# Designing a minibinder against a Metabacillus DUF5063 protein

The target was a DUF5063 domain-containing protein from Metabacillus.

Target sequence: MKAGYLEKMYVKEAEAFLNKASEYCHLIENFSVFSESDKVINLLKTISSLYAAALTLPESNLAEEEITALDFALPDINLGDMANYWALFDPYTYEEPVACSLNDDLQDIYRDVKEGILLFQNYRKSEATWHWKFTFESHWGQHALQAMRVLHGAVGAER

Starting binder: ETARQIEKFFKRFARYSRRRRRRRNRFDDDDGSRDADDFRSRSGRYYFLRFLVIFLRFILKLLLR

The predicted pose of the binder on its target:
């Protein structure tokens, strides 16, 4: 396989994820603009699309280790009473539920995803892709699943 | 070679872990005290196990090259 061909396939899949990542981050950055009912359905649509796109992220090599700490503001998110819930993290082990926050879930996803966007915009596409896949599998993927579970229930209550 | 790739992996993980810990400082959330959340809580154990799975997969790829 020629290196140029692999890089083009790699870039295409990463750009597909970038589109969904940008949609999610835009929604979070402008969260206060939406009505409460629009917030729930838009979050559910956007997080599910982001999760699906993450499943197709390609493998990427760790070519260089010069990732500078990225500082950016985390958007203020307040979903009121619906934010607090209980969850089991390992579905195969009986444990008492853990207190969780939908506000924290949304911020944790945003932080991980936004870091990759900033890397991508600085022409570090390989590192962005590795970062997205690594944090998806180790961290924000779980937050996304928990958030969708709670949002799904809230959509039903809104009728 | 292999050792360098492993070093890069741990540097990325260490930086990510420090960032996450700084955001979720348990002592700052301790209005109700450090009551039930003994030793990194059940959520922390879950995320650590996910790291181990990812690390083992990374190691396997290096060995199978």
């Amino acid at each position: 396989m020629k290196a140029g061909y692999l890089e083009k396939m790699y870039v295409k899949e990463a750009e597909a994820f970038l589109n969904k990542a940008s949609e999610y981050c835009h929604l979070i950055e402008n969260f206060s603009v939406f009505s409460e009912s629009d917030k729930v359905i838009n979050l559910l649509k956007t997080i599910s699309s982001l999760y699906a796109a993450a499943l197709t992220l390609p493998e990427s090599n760790l070519a260089e280790e010069e990732i500078t700490a990225l500082d950016f503001a985390l958007p203020d998110i307040n979903l009121g009473d619906m934010a607090n819930y209980w969850a089991l993290f390992d579905p195969y082990t009986y444990e008492e539920p853990v207190a969780c926050s939908l506000n924290d879930d949304l911020q944790d996803i945003y932080r991980d995803v936004k870091e990759g966007i900033l890397l991508f915009q600085n022409y570090r596409k390989s590192e962005a892709t590795w970062h997205w896949k690594f944090t998806f599998e180790s961290h924000w993927g779980q937050h996304a699943l928990q958030a969708m579970r709670v949002l799904h229930g809230a959509v039903g209550a809104e009728r | 070679e292999t050792a360098r790739q492993i070093e890069k992996f741990f540097k990325r993980f260490a930086r990510y872990s420090r960032r996450r810990r700084r955001r979720r400082n348990r002592f700052d959330d301790d209005d109700g005290s450090r009551d039930a959340d003994d030793f990194r809580s059940r959520s922390g154990r879950y995320y650590f196990l996910r790291f181990l799975v990812i690390f083992l997969r990374f190691i396997l790829k290096l060995l199978l090259r």

All structures and outcomes here are computed predictions, and none was measured experimentally.

## The binder's first helix

Trial 1 changed lysine 8 to tyrosine, tyrosine 16 to asparagine and arginine 19 to tryptophan. Scoring suggested poorer binding, with no reliable pose. Lys8 had hydrogen-bonded to the target's backbone at Leu62 and Ala63, Tyr16 to target Asp112 and His139, and Arg19 had formed a salt bridge with target Glu115. Any of these could have mattered.

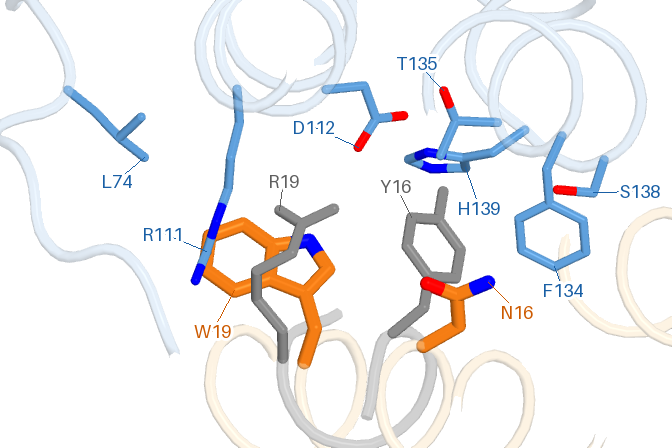
Arginine 19 to tryptophan and tyrosine 16 to asparagine, overlaid on the earlier pose near target Asp112 and His139 (old side chains gray, new orange, target blue). Only one of the repeated predictions is pictured each time, with dashes for its possible hydrogen bonds; the text counts only contacts that most of the models share.

In trial 2, predicted affinity after changing arginine 12 to histidine and arginine 22 to glutamine stood about level with that of the current lead, still the starting design. His12 kept touching target Trp130 but lost Ile67 and the salt bridge to Glu127. Gln22 removed a positive charge near target Arg111, perhaps compensating. Neither was kept.

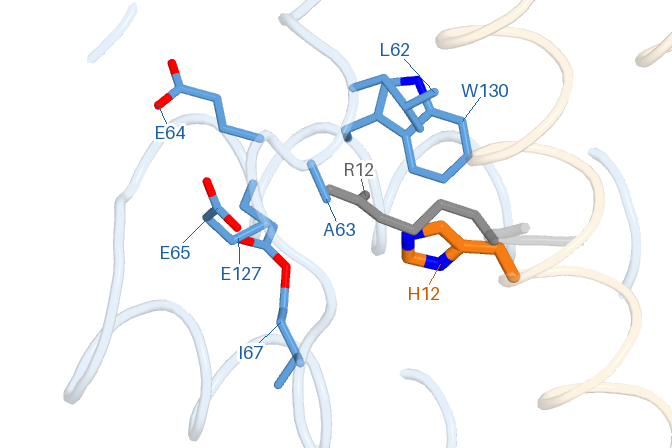
Arginine 12 to histidine, with target Ile67, Glu127 and Trp130.

## The second helix and the target's phenylalanines

Following trial 3's substitutions of arginine 42 to glycine, serine 43 to leucine and tyrosine 46 to isoleucine, predicted binding was reduced. No dependable pose emerged. Arg42 had hydrogen-bonded to the target's backbone at Glu96 and Pro97, while Ser43 and Tyr46 had rested on target Phe89. Glycine offers no such reach and tends to weaken helices.

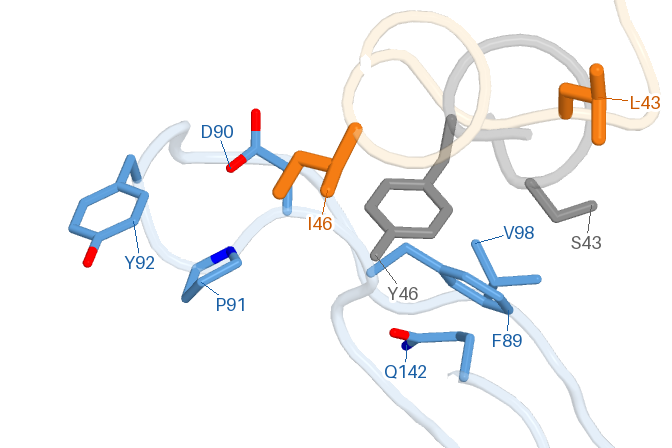
Tyrosine 46 to isoleucine and serine 43 to leucine, overlaid on the earlier pose near target Phe89.

Trial 4 changed phenylalanine 39 to alanine and phenylalanine 51 to leucine, and scoring suggested much better binding. Neither ring had made steady contact with the target. Leu51 now nestled against target Phe134 and Ser138, while Ala39 grazed Val98. Smaller side chains may have let the second helix seat better. This became the current lead.

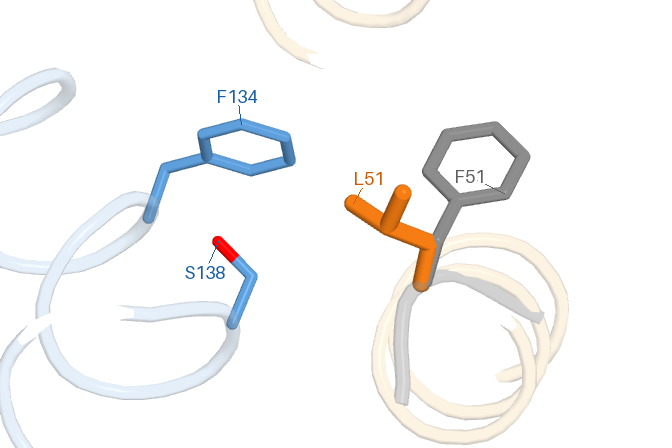
Phenylalanine 51 to leucine, with target Phe134 and Ser138.

Trial 5 changed tyrosine 16 to phenylalanine, serine 43 to threonine and tyrosine 46 to asparagine. Predicted affinity stood far below that of the current lead, and the pose was uncertain. Tyr16 had lain against target Phe134 and Thr135, and Ser43 against Phe89. Tyr46 had covered target Phe89 and hydrogen-bonded to Gln142, a dual role probably beyond the short asparagine.

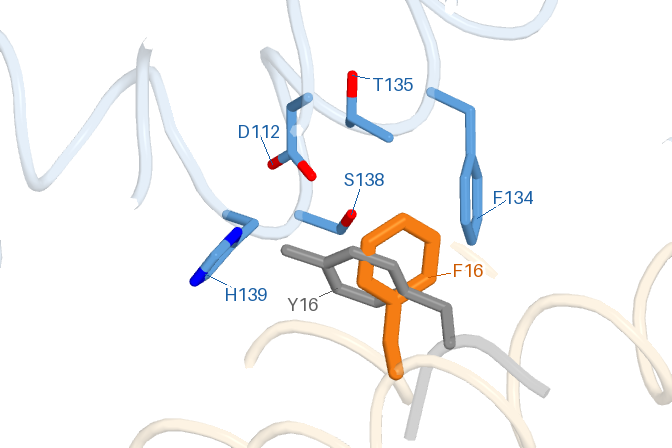
Tyrosine 16 to phenylalanine, with target Phe134, Thr135 and His139.

Following trial 6's changes of tyrosine 16 to phenylalanine and phenylalanine 27 to arginine, modelled binding was reduced. Phe16 still met target Phe134 and Thr135, and position 27 engaged the target neither before nor after. The binder's Arg4 and Lys8 lost contacts around target Glu64, but the substituted residues' own contacts did not explain the decline.

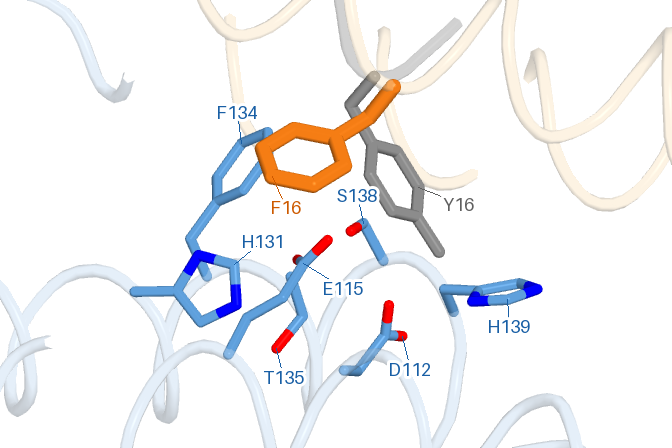
Tyrosine 16 to phenylalanine, with target Asp112, Phe134 and Thr135.

## Along the first helix, near target His139 and Asp104

Trial 7 combined arginine 20 to leucine, arginine 26 to glutamate and phenylalanine 27 to arginine. Scoring suggested better binding. Leu20 preserved the packing against target His139 without a charge, and Glu26, like its predecessor, found no steady partner. This time Arg27 formed a salt bridge with target Asp104, a plausible contributor. All three were carried forward.

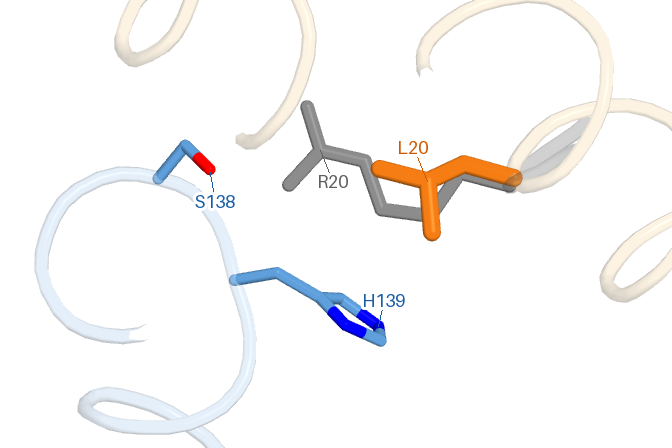
Arginine 20 to leucine, with target Ser138 and His139.

In trial 8, predicted affinity after changing arginine 23 to lysine and leucine 51 to aspartate stood far below that of the current lead. No convincing pose remained. Arg23 had engaged target Asp104, Gln107 and Asp108, a network that lysine's single amino group may struggle to sustain. Asp51 put a charge where leucine had met target Phe134, which was probably costly.

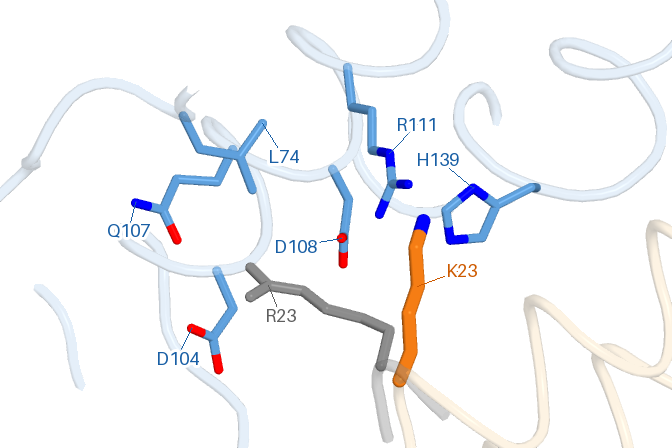
Arginine 23 to lysine, overlaid on the earlier pose near target Asp104, Gln107 and Asp108.

Following trial 9's substitutions of lysine 8 to tyrosine and leucine 20 to phenylalanine, computed binding was reduced. Tyr8 lay along the target loop from Leu62 to Glu64 but could not replace the salt bridge to Glu64. Phe20 still touched target His139, while the binder's Tyr16 lost its hydrogen bond there, possibly through crowding.

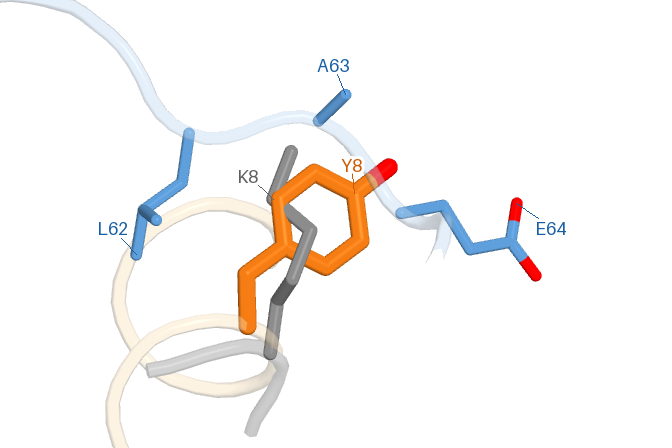
Lysine 8 to tyrosine, with target Leu62, Ala63 and Glu64.

## The target's Trp130 patch and Phe89 loop

Trial 10 changed arginine 12 to methionine and arginine 42 to leucine. Scoring suggested much poorer binding, without a trustworthy pose. Arg12 had lain against target Leu62, Ile67 and Trp130 while pairing with Glu127, and Arg42 had gripped the target's loop backbone. Both replacements offered hydrophobic surface but no charged, hydrogen-bonding tip.

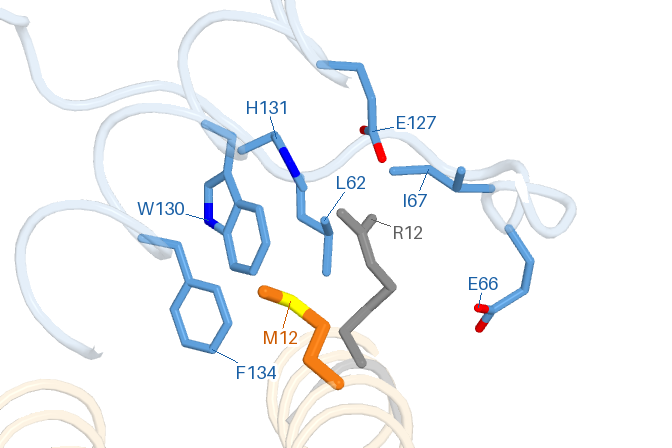
Arginine 12 to methionine, overlaid on the earlier pose near target Glu127 and Trp130.

In trial 11, predicted affinity after changing arginine 42 to tyrosine and tyrosine 47 to histidine stood far below that of the current lead. Again the binder could not be placed reliably. Besides removing Arg42, this shrank a ring that had touched target Phe89, His139 and Gln142 and hydrogen-bonded to His143.

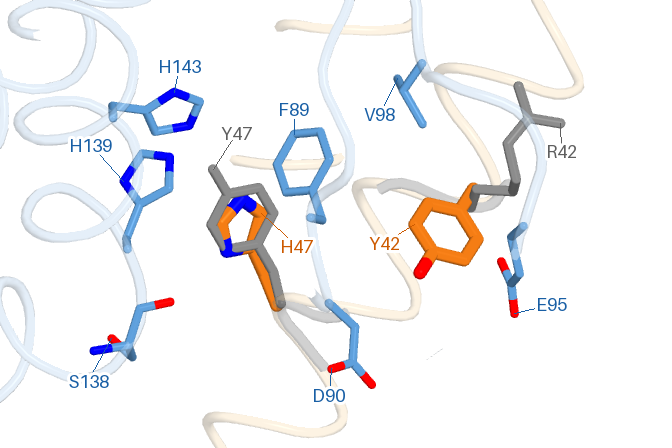
Tyrosine 47 to histidine and arginine 42 to tyrosine, with target Phe89, Glu95 and His143.

Following trial 12's changes of lysine 11 to asparagine, arginine 12 to threonine and alanine 39 to isoleucine, predicted binding was sharply reduced. Asn11 lost a marginal contact with target Glu66, and Thr12 reached only Trp130. Ile39 added packing against target Val98 and Ala99, which either did not help or was outweighed.

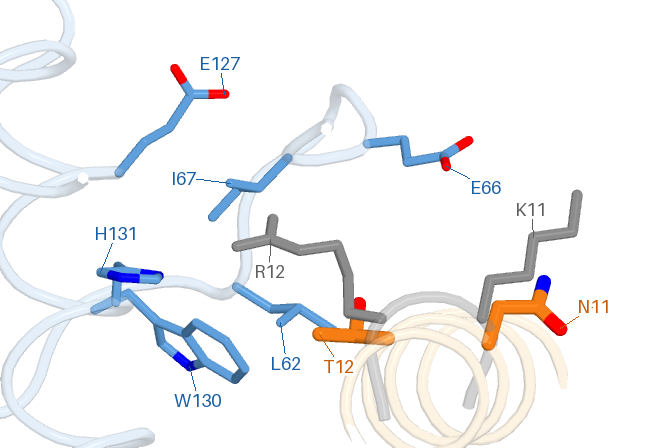
Arginine 12 to threonine and lysine 11 to asparagine, with target Glu66, Glu127 and Trp130.

Trial 13 changed arginine 12 to alanine, alanine 39 to glycine and tyrosine 46 to phenylalanine, and scoring suggested poorer binding. Ala12 retained only target Trp130, and Gly39 still skimmed Val98. Phe46 kept its packing but lacked the hydroxyl that had bonded to target Gln142. Since histidine had been tolerated at position 12, the lost Glu127 salt bridge was probably not the whole story.

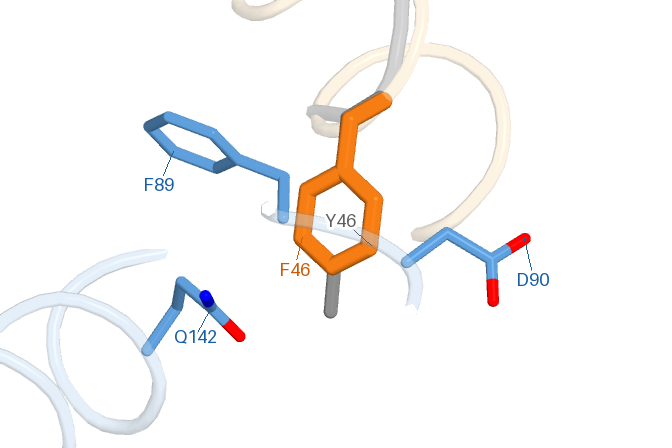
Tyrosine 46 to phenylalanine, with target Phe89 and Gln142.

Trial 14 changed phenylalanine 9 to leucine, tyrosine 47 to aspartate and lysine 61 to glutamine. Predicted affinity stood below that of the current lead. Leu9 traded target Phe134 for Leu62, and Gln61 lost the salt bridge to target Glu59. Asp47 still hydrogen-bonded to target His143, but gave up the ring's packing and brought negative charge near Asp108.

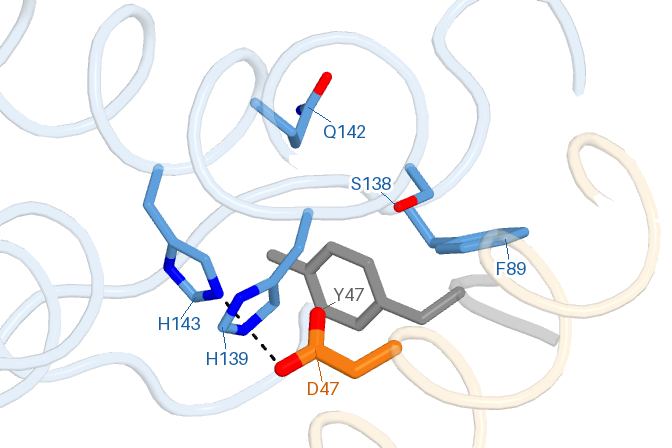
Tyrosine 47 to aspartate, with target Phe89, His139 and His143.

## Around target Phe134

Following trial 15's substitutions of phenylalanine 9 to histidine and tyrosine 16 to glutamine, modelled binding was greatly reduced. The binder shifted. His9 no longer held target Trp130 or Phe134, and Gln16 touched only target Ser138, abandoning the hydrogen bonds to Asp112 and His139. This aromatic patch seemed to prefer larger, less polar partners.

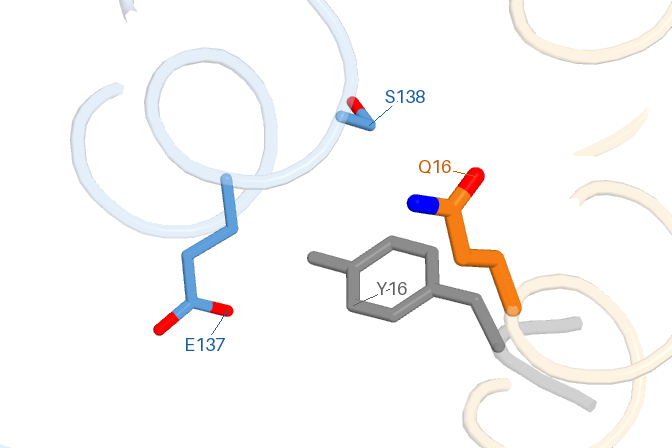
Tyrosine 16 to glutamine near target Glu137 and Ser138, with the old binder overlaid on the new pose.

Trial 16 changed phenylalanine 9 to methionine and arginine 12 to glutamine. Scoring suggested much poorer binding, and the pose moved. Met9 still touched target Trp130 and Phe134, but Gln12 left the arginine's partners for Phe134. The binder's Lys8 switched from target Glu64 to Glu127, hinting that the original pair had helped position the helix.

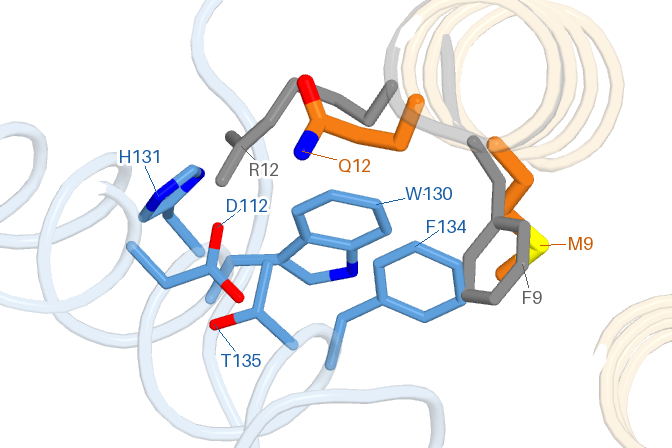
Arginine 12 to glutamine and phenylalanine 9 to methionine near target Trp130 and Phe134, with the old binder overlaid on the new pose.

In trial 17, predicted affinity after changing glutamate 1 to serine and phenylalanine 13 to tyrosine stood above that of the current lead. Position 1 stayed clear of the target. Tyr13 packed against target Phe134, which the phenylalanine had only brushed, making it the likelier contributor, although the binder's Phe9 lost that contact. Both substitutions were kept.

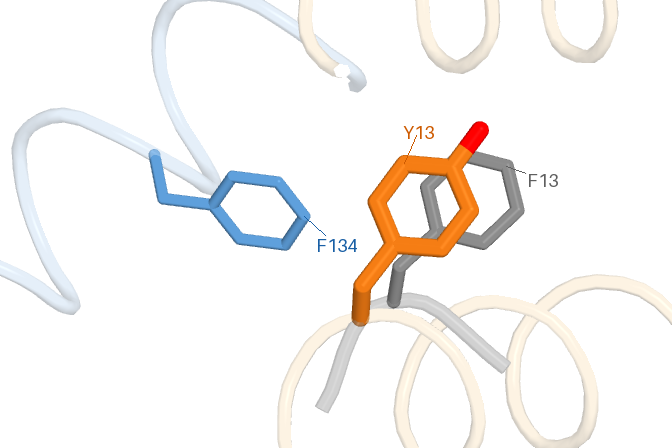
Phenylalanine 13 to tyrosine, with target Phe134.

Trial 18 revisited tyrosine 16 to phenylalanine, serine 43 to threonine and tyrosine 46 to asparagine in the new lead. Predicted binding was again sharply reduced, with no credible pose. Phe16 could not make tyrosine's hydrogen bonds to target Asp112 and His139, and both residues touching target Phe89 were altered.

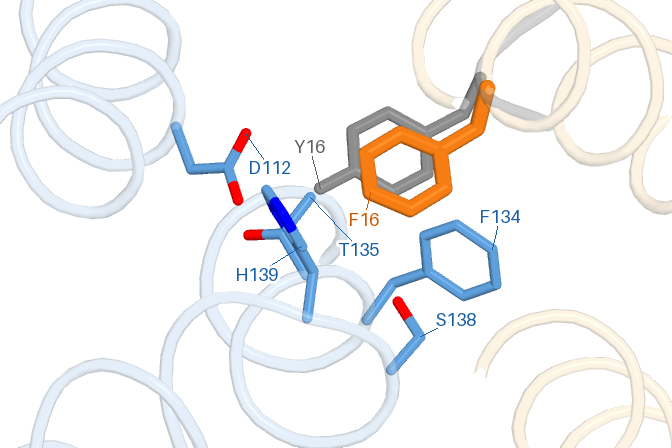
Tyrosine 16 to phenylalanine, with target Asp112, Thr135 and His139.

Trial 19 combined arginine 19 to glutamine, serine 43 to threonine and isoleucine 54 to valine. Scoring suggested better binding. Gln19 gave up salt bridges to target Asp112 and Glu115 but removed a charge beside Arg111, and the binder's Arg15 picked up Glu115. Thr43 still met target Phe89, and Val54 kept Phe134, Glu137 and Ser138. All three were kept. Threonine's acceptability here pointed to the tyrosine replacements as the trouble in trials 5 and 18.

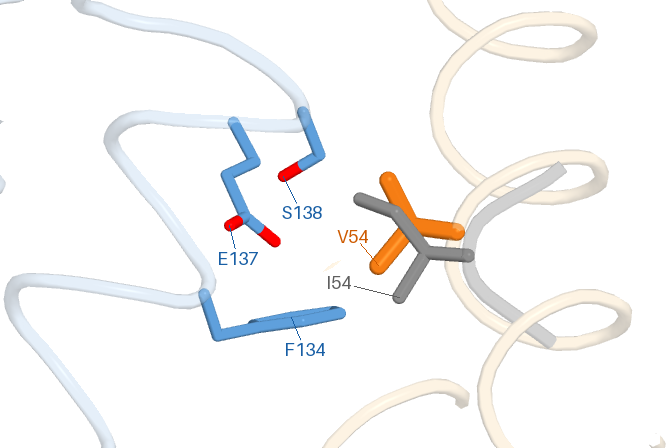
Isoleucine 54 to valine, with target Phe134, Glu137 and Ser138.

## What this target wants

The best design combined the substitutions from trials 4, 7, 17 and 19. It was predicted to bind far better than the start, with a confidently modelled interface.

Final binder: STARQIEKFFKRYARYSRQLRRRRNERDDDDGSRDADDARSRTGRYYFLRLLVVFLRFILKLLLR

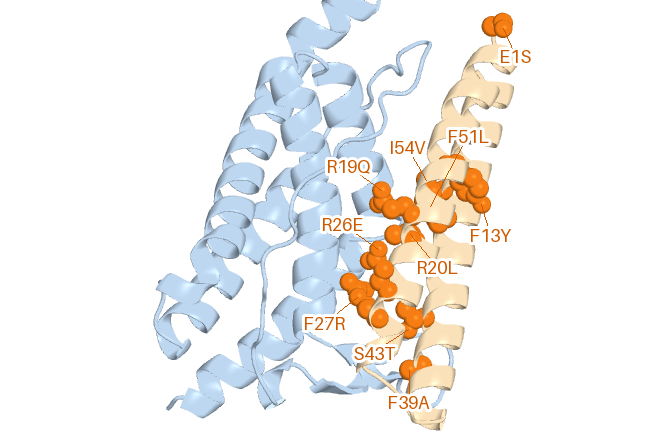
The final complex, with the target pale blue, the binder pale orange and side chains that differ from the start as orange spheres.

Because substitutions came in groups, individual preferences remain inferences. The predictions favor hydrophobic cover for target Trp130 and Phe134, with aromatic rings at binder positions 9 and 13 and compact aliphatic side chains at 51 and 54. They favor tyrosine at 16, 46 and 47, combining packing with a hydroxyl near target Asp112, His139, Gln142 and His143. Leucine suited binder position 20, and small residues suited 39 and 43.

Around that core, they favor positive charges facing the target's acids: the binder's Lys8 at Glu64, Arg12 at Glu127 (though histidine was tolerated), Arg23 and Arg27 around Asp108, and Arg42 at Glu95 and the adjoining backbone. Beside target Arg111, the final binder instead carried a neutral Gln19 and a salt-bridging Glu26.

The predictions argue against aspartate at binder positions 47 and 51, against replacing Arg42 or the three tyrosines at 16, 46 and 47, and against keeping bulky rings that find no partner on the target.